# Tuning a nanobody against an antibiotic biosynthesis monooxygenase

The starting design is a 124-residue nanobody that rests its CDR loops against an antibiotic biosynthesis monooxygenase from the Terrabacteria group.

Target: MIATEKGNMMISPKQPGTVLKMRAKAGKGDALFELTNKLHYNGDPDGPVDWILCQDDKDSDILWAFEFYKDADSFIRHFTNPAIEDGHDQVLELLAEMPMRVEVHAAFSSFQAK

Starting nanobody: QVQLVESGGGLVQAGDSLRVSCAGSGFTSRIIARGWFRQAPGKEREFVASIFLSGRIKYADSVRGRFTISRDNAESMMYLQMNSLKPEDTAVYYCAAGDPVNFWYDSPDNYDYWGQGTQVTVSS

Structure prediction before any mutation:
Amino acid sequence: MIATEKGNMMISPKQPGTVLKMRAKAGKGDALFELTNKLHYNGDPDGPVDWILCQDDKDSDILWAFEFYKDADSFIRHFTNPAIEDGHDQVLELLAEMPMRVEVHAAFSSFQAK
Amino acid sequence: QVQLVESGGGLVQAGDSLRVSCAGSGFTSRIIARGWFRQAPGKEREFVASIFLSGRIKYADSVRGRFTISRDNAESMMYLQMNSLKPEDTAVYYCAAGDPVNFWYDSPDNYDYWGQGTQVTVSS
Repeated sequence: MIATEKGNMMISPKQPGTVLKMRAKAGKGDALFELTNKLHYNGDPDGPVDWILCQDDKDSDILWAFEFYKDADSFIRHFTNPAIEDGHDQVLELLAEMPMRVEVHAAFSSFQAK
Repeated sequence: QVQLVESGGGLVQAGDSLRVSCAGSGFTSRIIARGWFRQAPGKEREFVASIFLSGRIKYADSVRGRFTISRDNAESMMYLQMNSLKPEDTAVYYCAAGDPVNFWYDSPDNYDYWGQGTQVTVSS
């Protein structure tokens, strides 16, 4: 039994993460948002434990994702897990162009500041 | 450090088969996809085939049904079996490895590591 408290975790200092920008095909931004949100809730246990999905204020077909993982091992296991492939294929079908991904870590978080 | 070395290119006749190989070393856990690209004179590199860590395979439409990608993970080898070759398949064939963002498999920009290429020439 895996006793995880994934829903209780907050963005903590040093948590590894990614900043992802995705541009959907014209008019498919809402579909991309809904699919991405679904994949986070029903996805890989090693996937992001804390995330924020944002729609771009100037272009509703652009989604910005801020995703943080439990640790570096979880990050690697997530991206090498074949079980995520079907979901990512569905995302691929909605994209207009190659996504941008920047690897980061949480330096400070308002959840930890006080 | 990741290194990739292609071999097996050559001159063949239209309709022939040829198998090219890619020997890899220094792979990290961040290599989730390996693939073949090709570049004909005066053209941009184009996607041919890829194989993901899971074994999932993708092909360009122009080669589907004629080319087969495969691998031998124990030896870090990747292969491209090319059957029913046509003169338009003439190109330098490059093997590549990387971590395609959201499985965007057909862009060269998503592959960080490349071999030097092997020439395949198909005469009519």

CDR2 faces a helical stretch of the target that carries the acidic E85, D86 and D89. CDR3 spreads over the target's H88 and L92 and the loop holding M98 and P99, while CDR1 reaches the target's E103 on a strand. Numbering is sequential along each chain, with no antibody scheme applied.

All structures and effects here come from a prediction model, and measured binding could differ. Each step changes the template, the best nanobody so far, and is judged against it.

## Step 1: P100V

Q: The nanobody's P100, in CDR3, has no consistent contact with the target. What does valine do here?

A: The change is predicted to be tolerated, with no clear gain, so the template stays. The pose shifts and V100 meets the target's F75 and F79, but salt bridges to the target's D86 and D89 disappear. The new packing and lost charge pairs may cancel out.

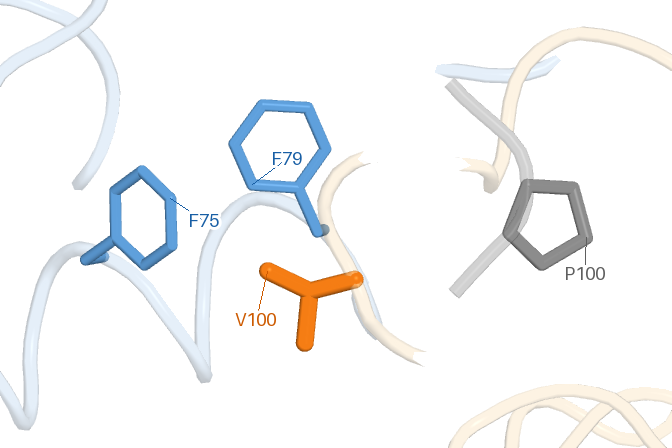
P100V beside the target's F75 and F79, with the old binder laid onto the new pose, the old side chain gray, the new one orange and target residues blue. These views use one predicted model apiece and draw its polar contacts as dashes; some don't hold up in repeat predictions, and the text doesn't count them.

## Step 2: W104R

Q: W104 in CDR3 lies across the target's L92, L95, E97, M98 and P99. How does arginine compare?

A: Predicted affinity falls, and the model cannot place the nanobody reliably. A flexible, charged side chain is probably a poor cover for this mostly nonpolar patch.

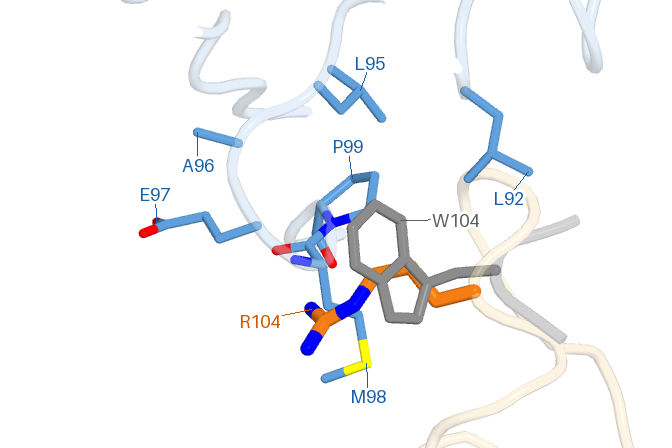
W104R laid onto the template's pose, near the target's L92, M98 and P99.

## Step 3: N102R+W104Q

Q: In CDR3, N102 touches the target's P99, and W104 covers the patch around it. What if they become arginine and glutamine?

A: The pair is predicted to be damaging, leaving no dependable pose. Losing the tryptophan ring is a plausible cause, though the two effects cannot be separated here.

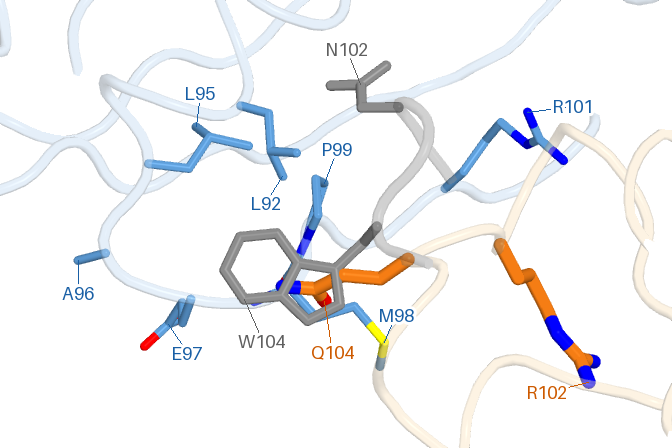
N102R+W104Q laid onto the template's pose, with the target's L92, M98, P99 and R101.

## Step 4: W104F

Q: Phenylalanine keeps an aromatic ring where W104 meets the target's L92 and M98. How does it fare?

A: This variant is less likely to bind, by the model, and its placement is uncertain. Aromatic character alone seems insufficient, perhaps because the smaller ring spans less of the patch.

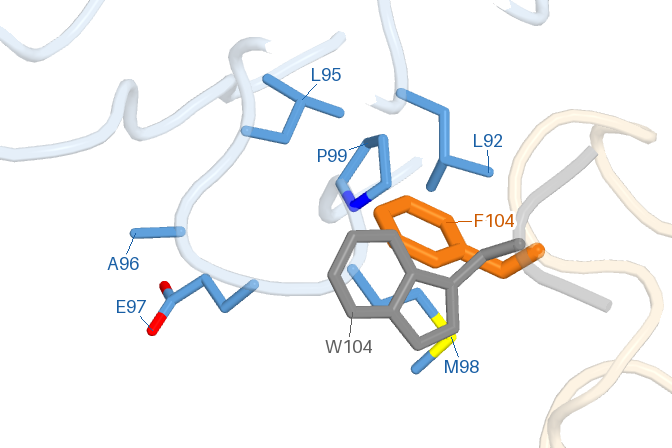
W104F with the target's L92 and L95 through P99.

## Step 5: Y105I

Q: Y105 in CDR3 leans on the target's L92. What happens with isoleucine?

A: The result is a predicted loss, with no convincing complex. Isoleucine is hydrophobic, but its short, branched shape may neither reach as far nor support the loop as tyrosine does.

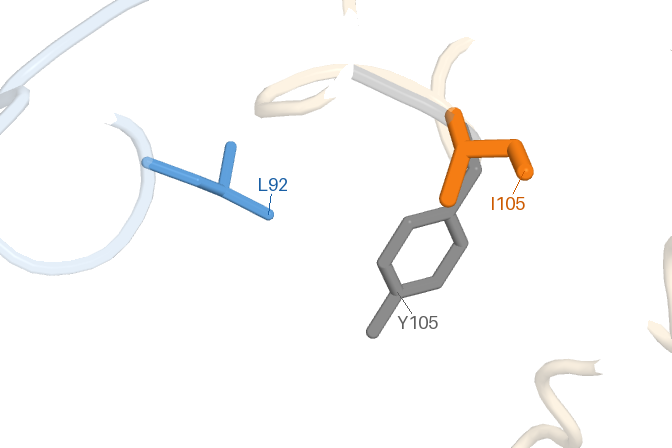
Y105I laid onto the template's pose, beside the target's L92.

## Step 6: K58Y+D99G

Q: K58 in CDR2 forms a salt bridge with the target's D89, and D99 in CDR3 forms one with the target's R101. What follows from tyrosine and glycine in their places?

A: The variant is expected to be a weaker binder, and its pose is unresolved. Both charges vanish and glycine may loosen CDR3, so neither change can be singled out.

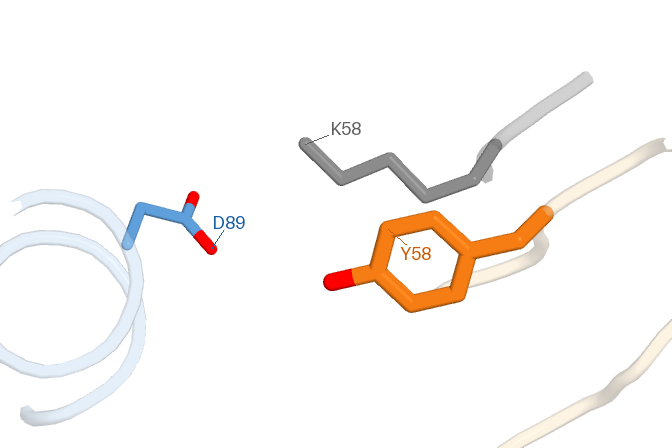
K58Y beside the target's D89.

## Step 7: R30L+F52L+Y105K

Q: R30 in CDR1 pairs with the target's E103 while sitting near its similarly charged R101. F52 in CDR2 grazes the target's E85, and Y105 rests on its L92. How do two leucines and a lysine perform?

A: Predicted affinity drops, and no trustworthy pose emerges. Removing a salt bridge or putting charge beside the target's L92 could each contribute.

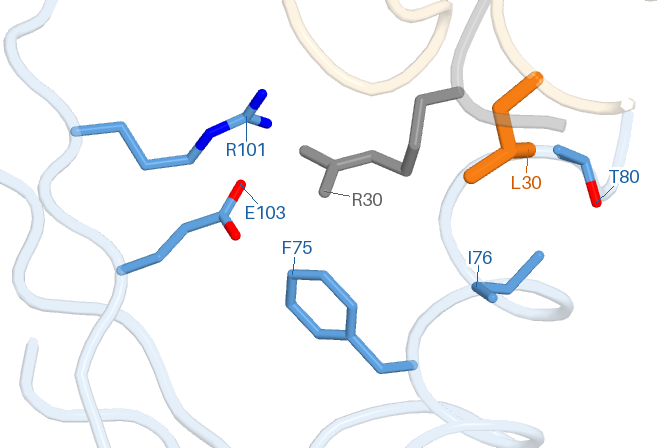
R30L laid onto the template's pose, near the target's I76, T80, R101 and E103.

## Step 8: S29F

Q: S29 in CDR1 only brushes the target's I76 and T80. What does a large ring do here?

A: It is predicted to be damaging, and the model finds no firm placement. Phenylalanine may crowd this edge of the interface, but such faint contacts explain little.

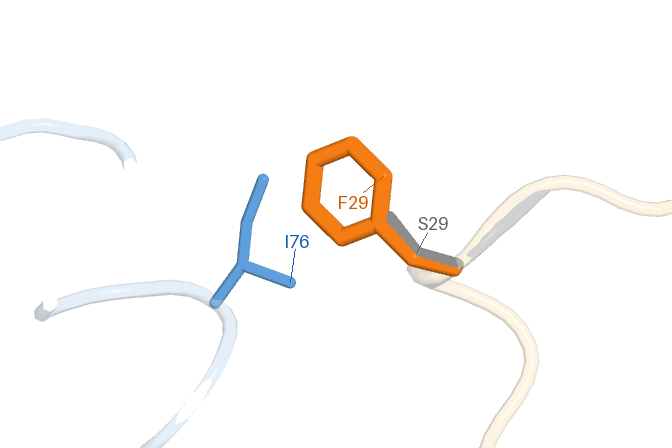
S29F laid onto the template's pose, beside the target's I76.

## Step 9: W104G

Q: Glycine removes the side chain with which W104 covers the target's L92, M98 and P99. What is the effect?

A: Another predicted loss follows, without a reliable pose. Together with arginine and phenylalanine, this suggests that the patch needs tryptophan's broad, flat surface.

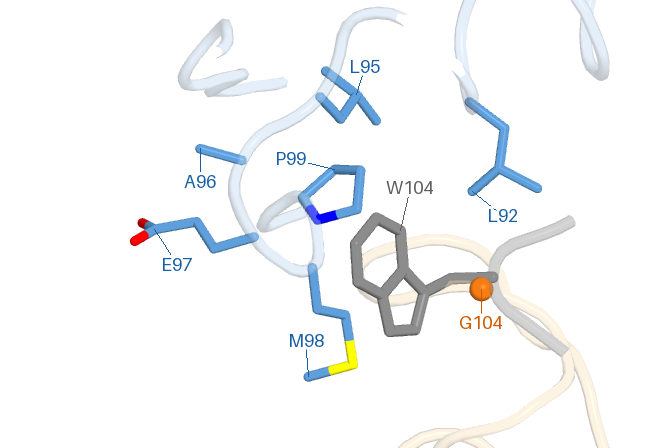
W104G laid onto the template's pose, with the target's L92 and L95 through P99.

## Step 10: N102R

Q: N102 sits against the target's P99. How does arginine behave on its own?

A: By the model, the nanobody is less likely to bind, and its position is unclear. The long, charged side chain may not fit this part of CDR3, so it could also have contributed in step 3.

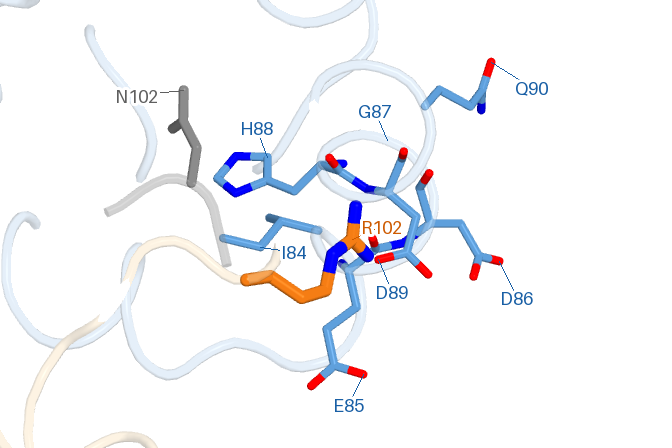
N102R laid onto the template's pose, with the target's I84 through Q90.

## Step 11: F103L

Q: The nanobody's F103, in CDR3, nestles against the target's I84, E85 and H88. What about leucine?

A: Predicted affinity falls, and the complex becomes uncertain. Leucine is smaller and has no flat ring, so it probably fills the space along the helix less well.

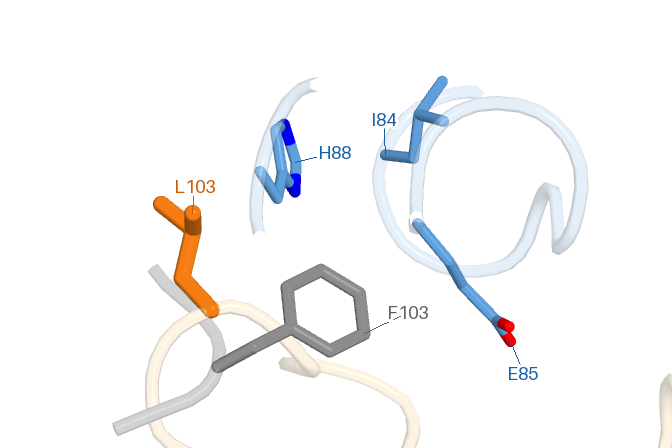
F103L with the target's I84, E85 and H88.

## Step 12: L53A+S54L+D109E

Q: In CDR2, L53 touches the target's T80, while S54 touches its P82 and hydrogen-bonds to its E85. D109 in CDR3 meets the target's M98. How do alanine, leucine and glutamate compare?

A: A weaker binder is expected, with no settled pose. Leucine cannot make serine's side-chain hydrogen bond, which is one possible cause among these changes.

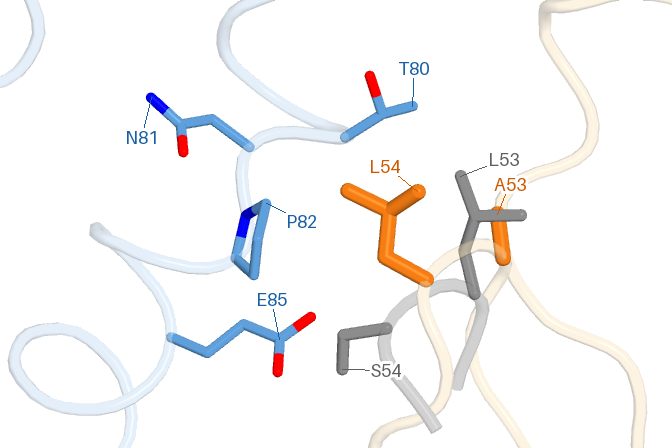
L53A+S54L near the target's T80, P82 and E85.

## Step 13: V101I+W104Y

Q: The nanobody's V101, in CDR3, contacts the target's P99 and R101, and W104 lies over the neighboring patch. What do isoleucine and tyrosine bring?

A: They bring a predicted loss and an unreliable pose. Tyrosine may fall short as phenylalanine did at 104, though isoleucine's extra bulk could also matter.

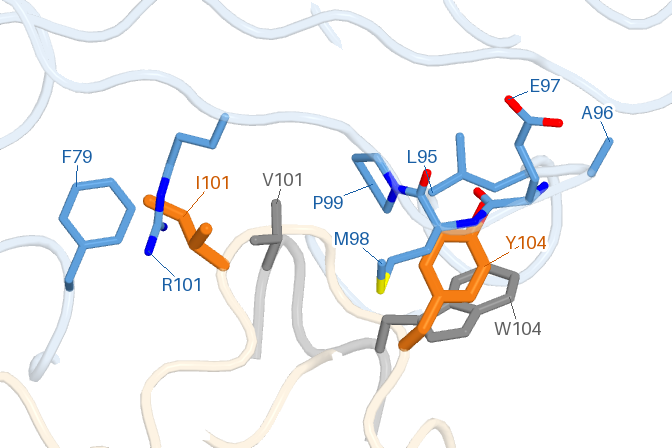
V101I+W104Y laid onto the template's pose, with the target's M98, P99 and R101.

## Step 14: R56Y

Q: R56 in CDR2 forms salt bridges with the target's E85, D86 and D89, and also packs against E85 and hydrogen-bonds to its backbone. How does tyrosine do?

A: The swap is predicted to be damaging, and the model offers no credible pose. A neutral ring probably cannot replace a positive charge facing this acidic cluster.

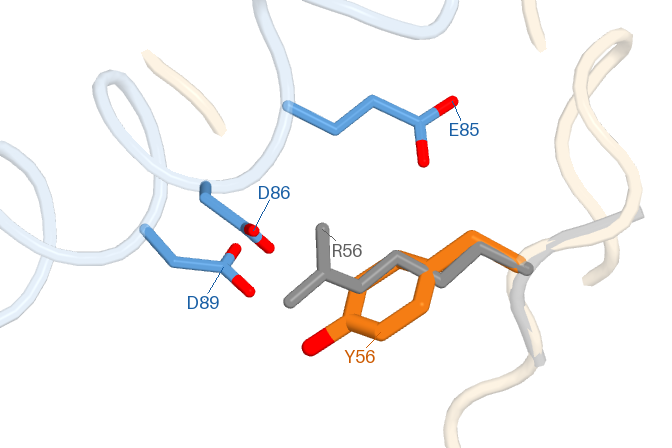
R56Y laid onto the template's pose, beside the target's E85, D86 and D89.

## Step 15: F52R+L53K+F103W

Q: F52 skims the target's E85, L53 rests on its T80, and F103 meets its I84, E85 and H88. What happens with arginine, lysine and tryptophan?

A: Predicted affinity rises, and this becomes the template. In a shifted pose, R52 forms a salt bridge with the target's E85, K53 still touches T80, and W103 packs against F79, E85 and H88. The nanobody's I32 gains contact with the target's T80, and its P100 with F75 and I76, while its D99 loses the salt bridge to the target's R101.

More positive charge near the acidic helix and a larger ring both make chemical sense, but no single change can take the credit.

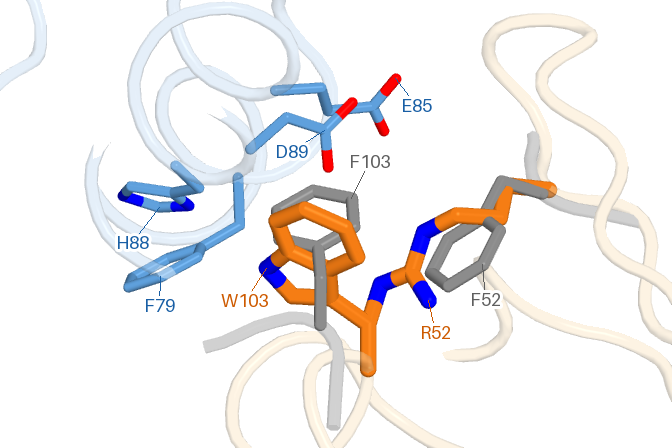
F52R+F103W with the target's F79, E85, H88 and D89, the old binder laid onto the new pose.

## Step 16: P100V

Q: In the current template, P100 lies against the target's F75, I76 and F79. What does valine do in this setting?

A: This time it is predicted to be advantageous, and it is carried forward. V100 packs on the target's F75 and F79. The nanobody's D99 no longer sits near the target's like-charged E103, though R56 and W103 give up some packing.

Unlike in step 1, the loop already lies against these rings, so valine may simply refine an existing fit.

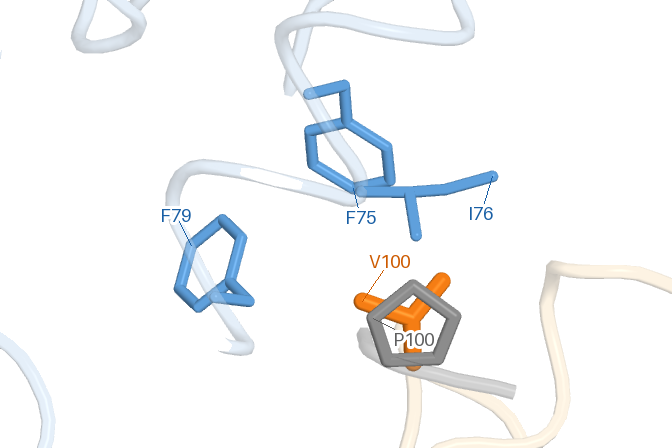
P100V with the target's F75, I76 and F79.

## Step 17: V101G

Q: The nanobody's V101 now presses on the target's R101 and E103. What if it becomes glycine?

A: The variant is more likely to bind, by the model, and becomes the template. G101 makes only faint contact with those residues, and W104 loses its contact with the target's R101. The contacts do not explain the gain, though glycine may relieve crowding or let CDR3 bend more comfortably.

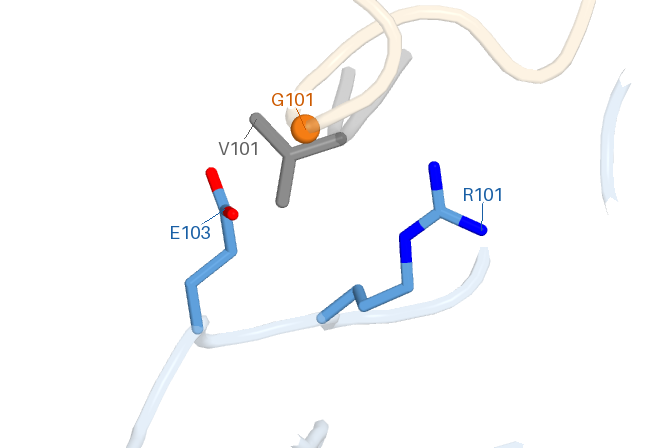
V101G beside the target's R101 and E103.

## Step 18: I32V

Q: I32 in CDR1 touches the target's T80. How does the slightly smaller valine compare?

A: Predicted affinity is essentially unchanged, so the template keeps isoleucine. V32 still reaches the target's T80, suggesting that either side chain is long enough. W103 picks up the target's L92, while K58 loses its salt bridge to the target's D89.

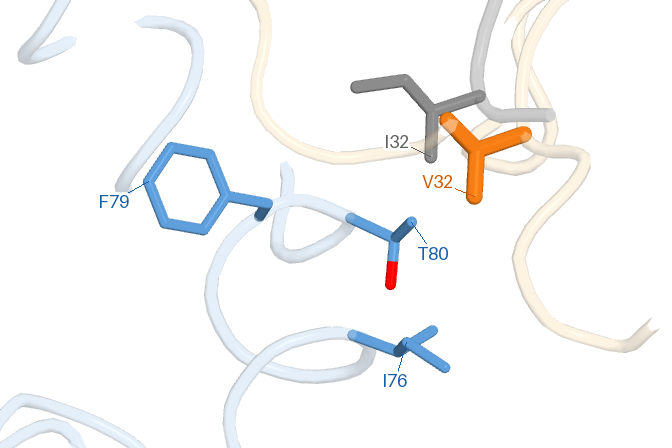
I32V with the target's I76, F79 and T80.

## Step 19: I32V+K58D

Q: The template's I32 touches the target's T80, and its K58 pairs with the target's D89. What does valine do together with a charge reversal at 58?

A: The pair gives a predicted gain, and both changes are kept. V32 stays on the target's T80, W103 again reaches its L92, and D58 has no stable target contact. Since I32V alone made little difference, K58D probably tips the balance, at least alongside valine. The contacts do not show why.

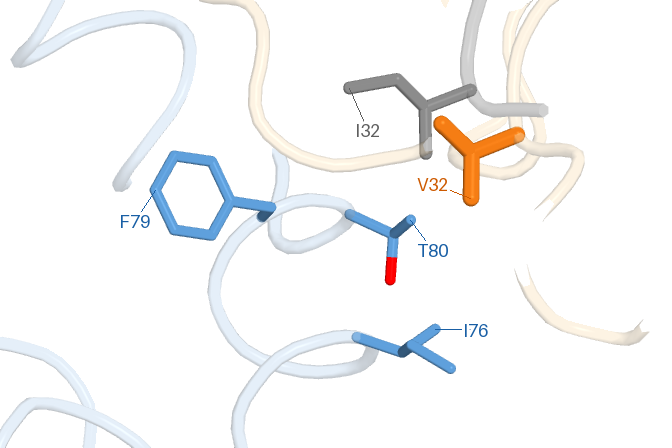
I32V, one of this step's changes, with the target's I76, F79 and T80.

## The resulting nanobody

The best design comes from step 19 and carries I32V+F52R+L53K+K58D+P100V+V101G+F103W. It is expected to be a far stronger binder than the start, and its interface is modelled with confidence.

Final nanobody: QVQLVESGGGLVQAGDSLRVSCAGSGFTSRIVARGWFRQAPGKEREFVASIRKSGRIDYADSVRGRFTISRDNAESMMYLQMNSLKPEDTAVYYCAAGDVGNWWYDSPDNYDYWGQGTQVTVSS

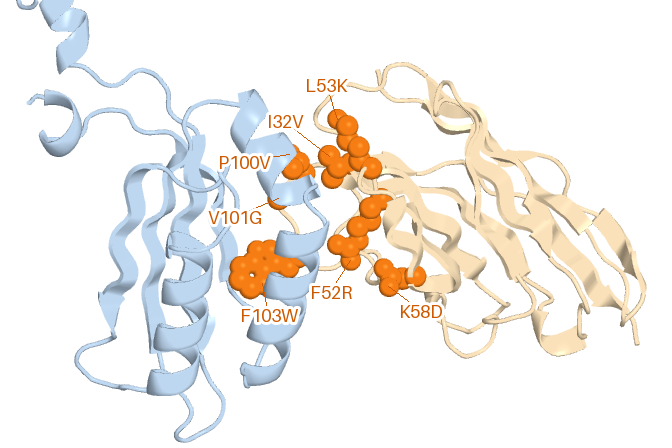
The whole final complex, with the target pale blue, the nanobody pale orange and the side chains that differ from the start as orange spheres.

## What this target wants

The predictions favor large aromatic side chains at the center of CDR3. In the final model, W103 sits among the target's L20, M22, H88, V91, L92 and P99, while W104 covers its L92, M98 and P99. Nearby, they favor valine at 100 against the target's F75, I76 and F79, and glycine at 101, whose backbone hydrogen-bonds to the target's R101.

In CDR2, they favor positive and hydrogen-bonding groups facing the acidic helix: R52 and S54 engage the target's E85, and R56 pairs with its D89. That preference is local, since the best design has aspartate at 58. The nanobody's V32 and K53 rest on the target's T80, and its R30 pairs with the target's E103.

The predictions argue against replacing W104, shrinking the ring at 103, or trading R56 for tyrosine. Phenylalanine at 29, arginine at 102 and isoleucine at 105 are also disfavored. All of these were tried on the starting design, and P100V shows that a change's predicted effect can depend on the rest of the nanobody.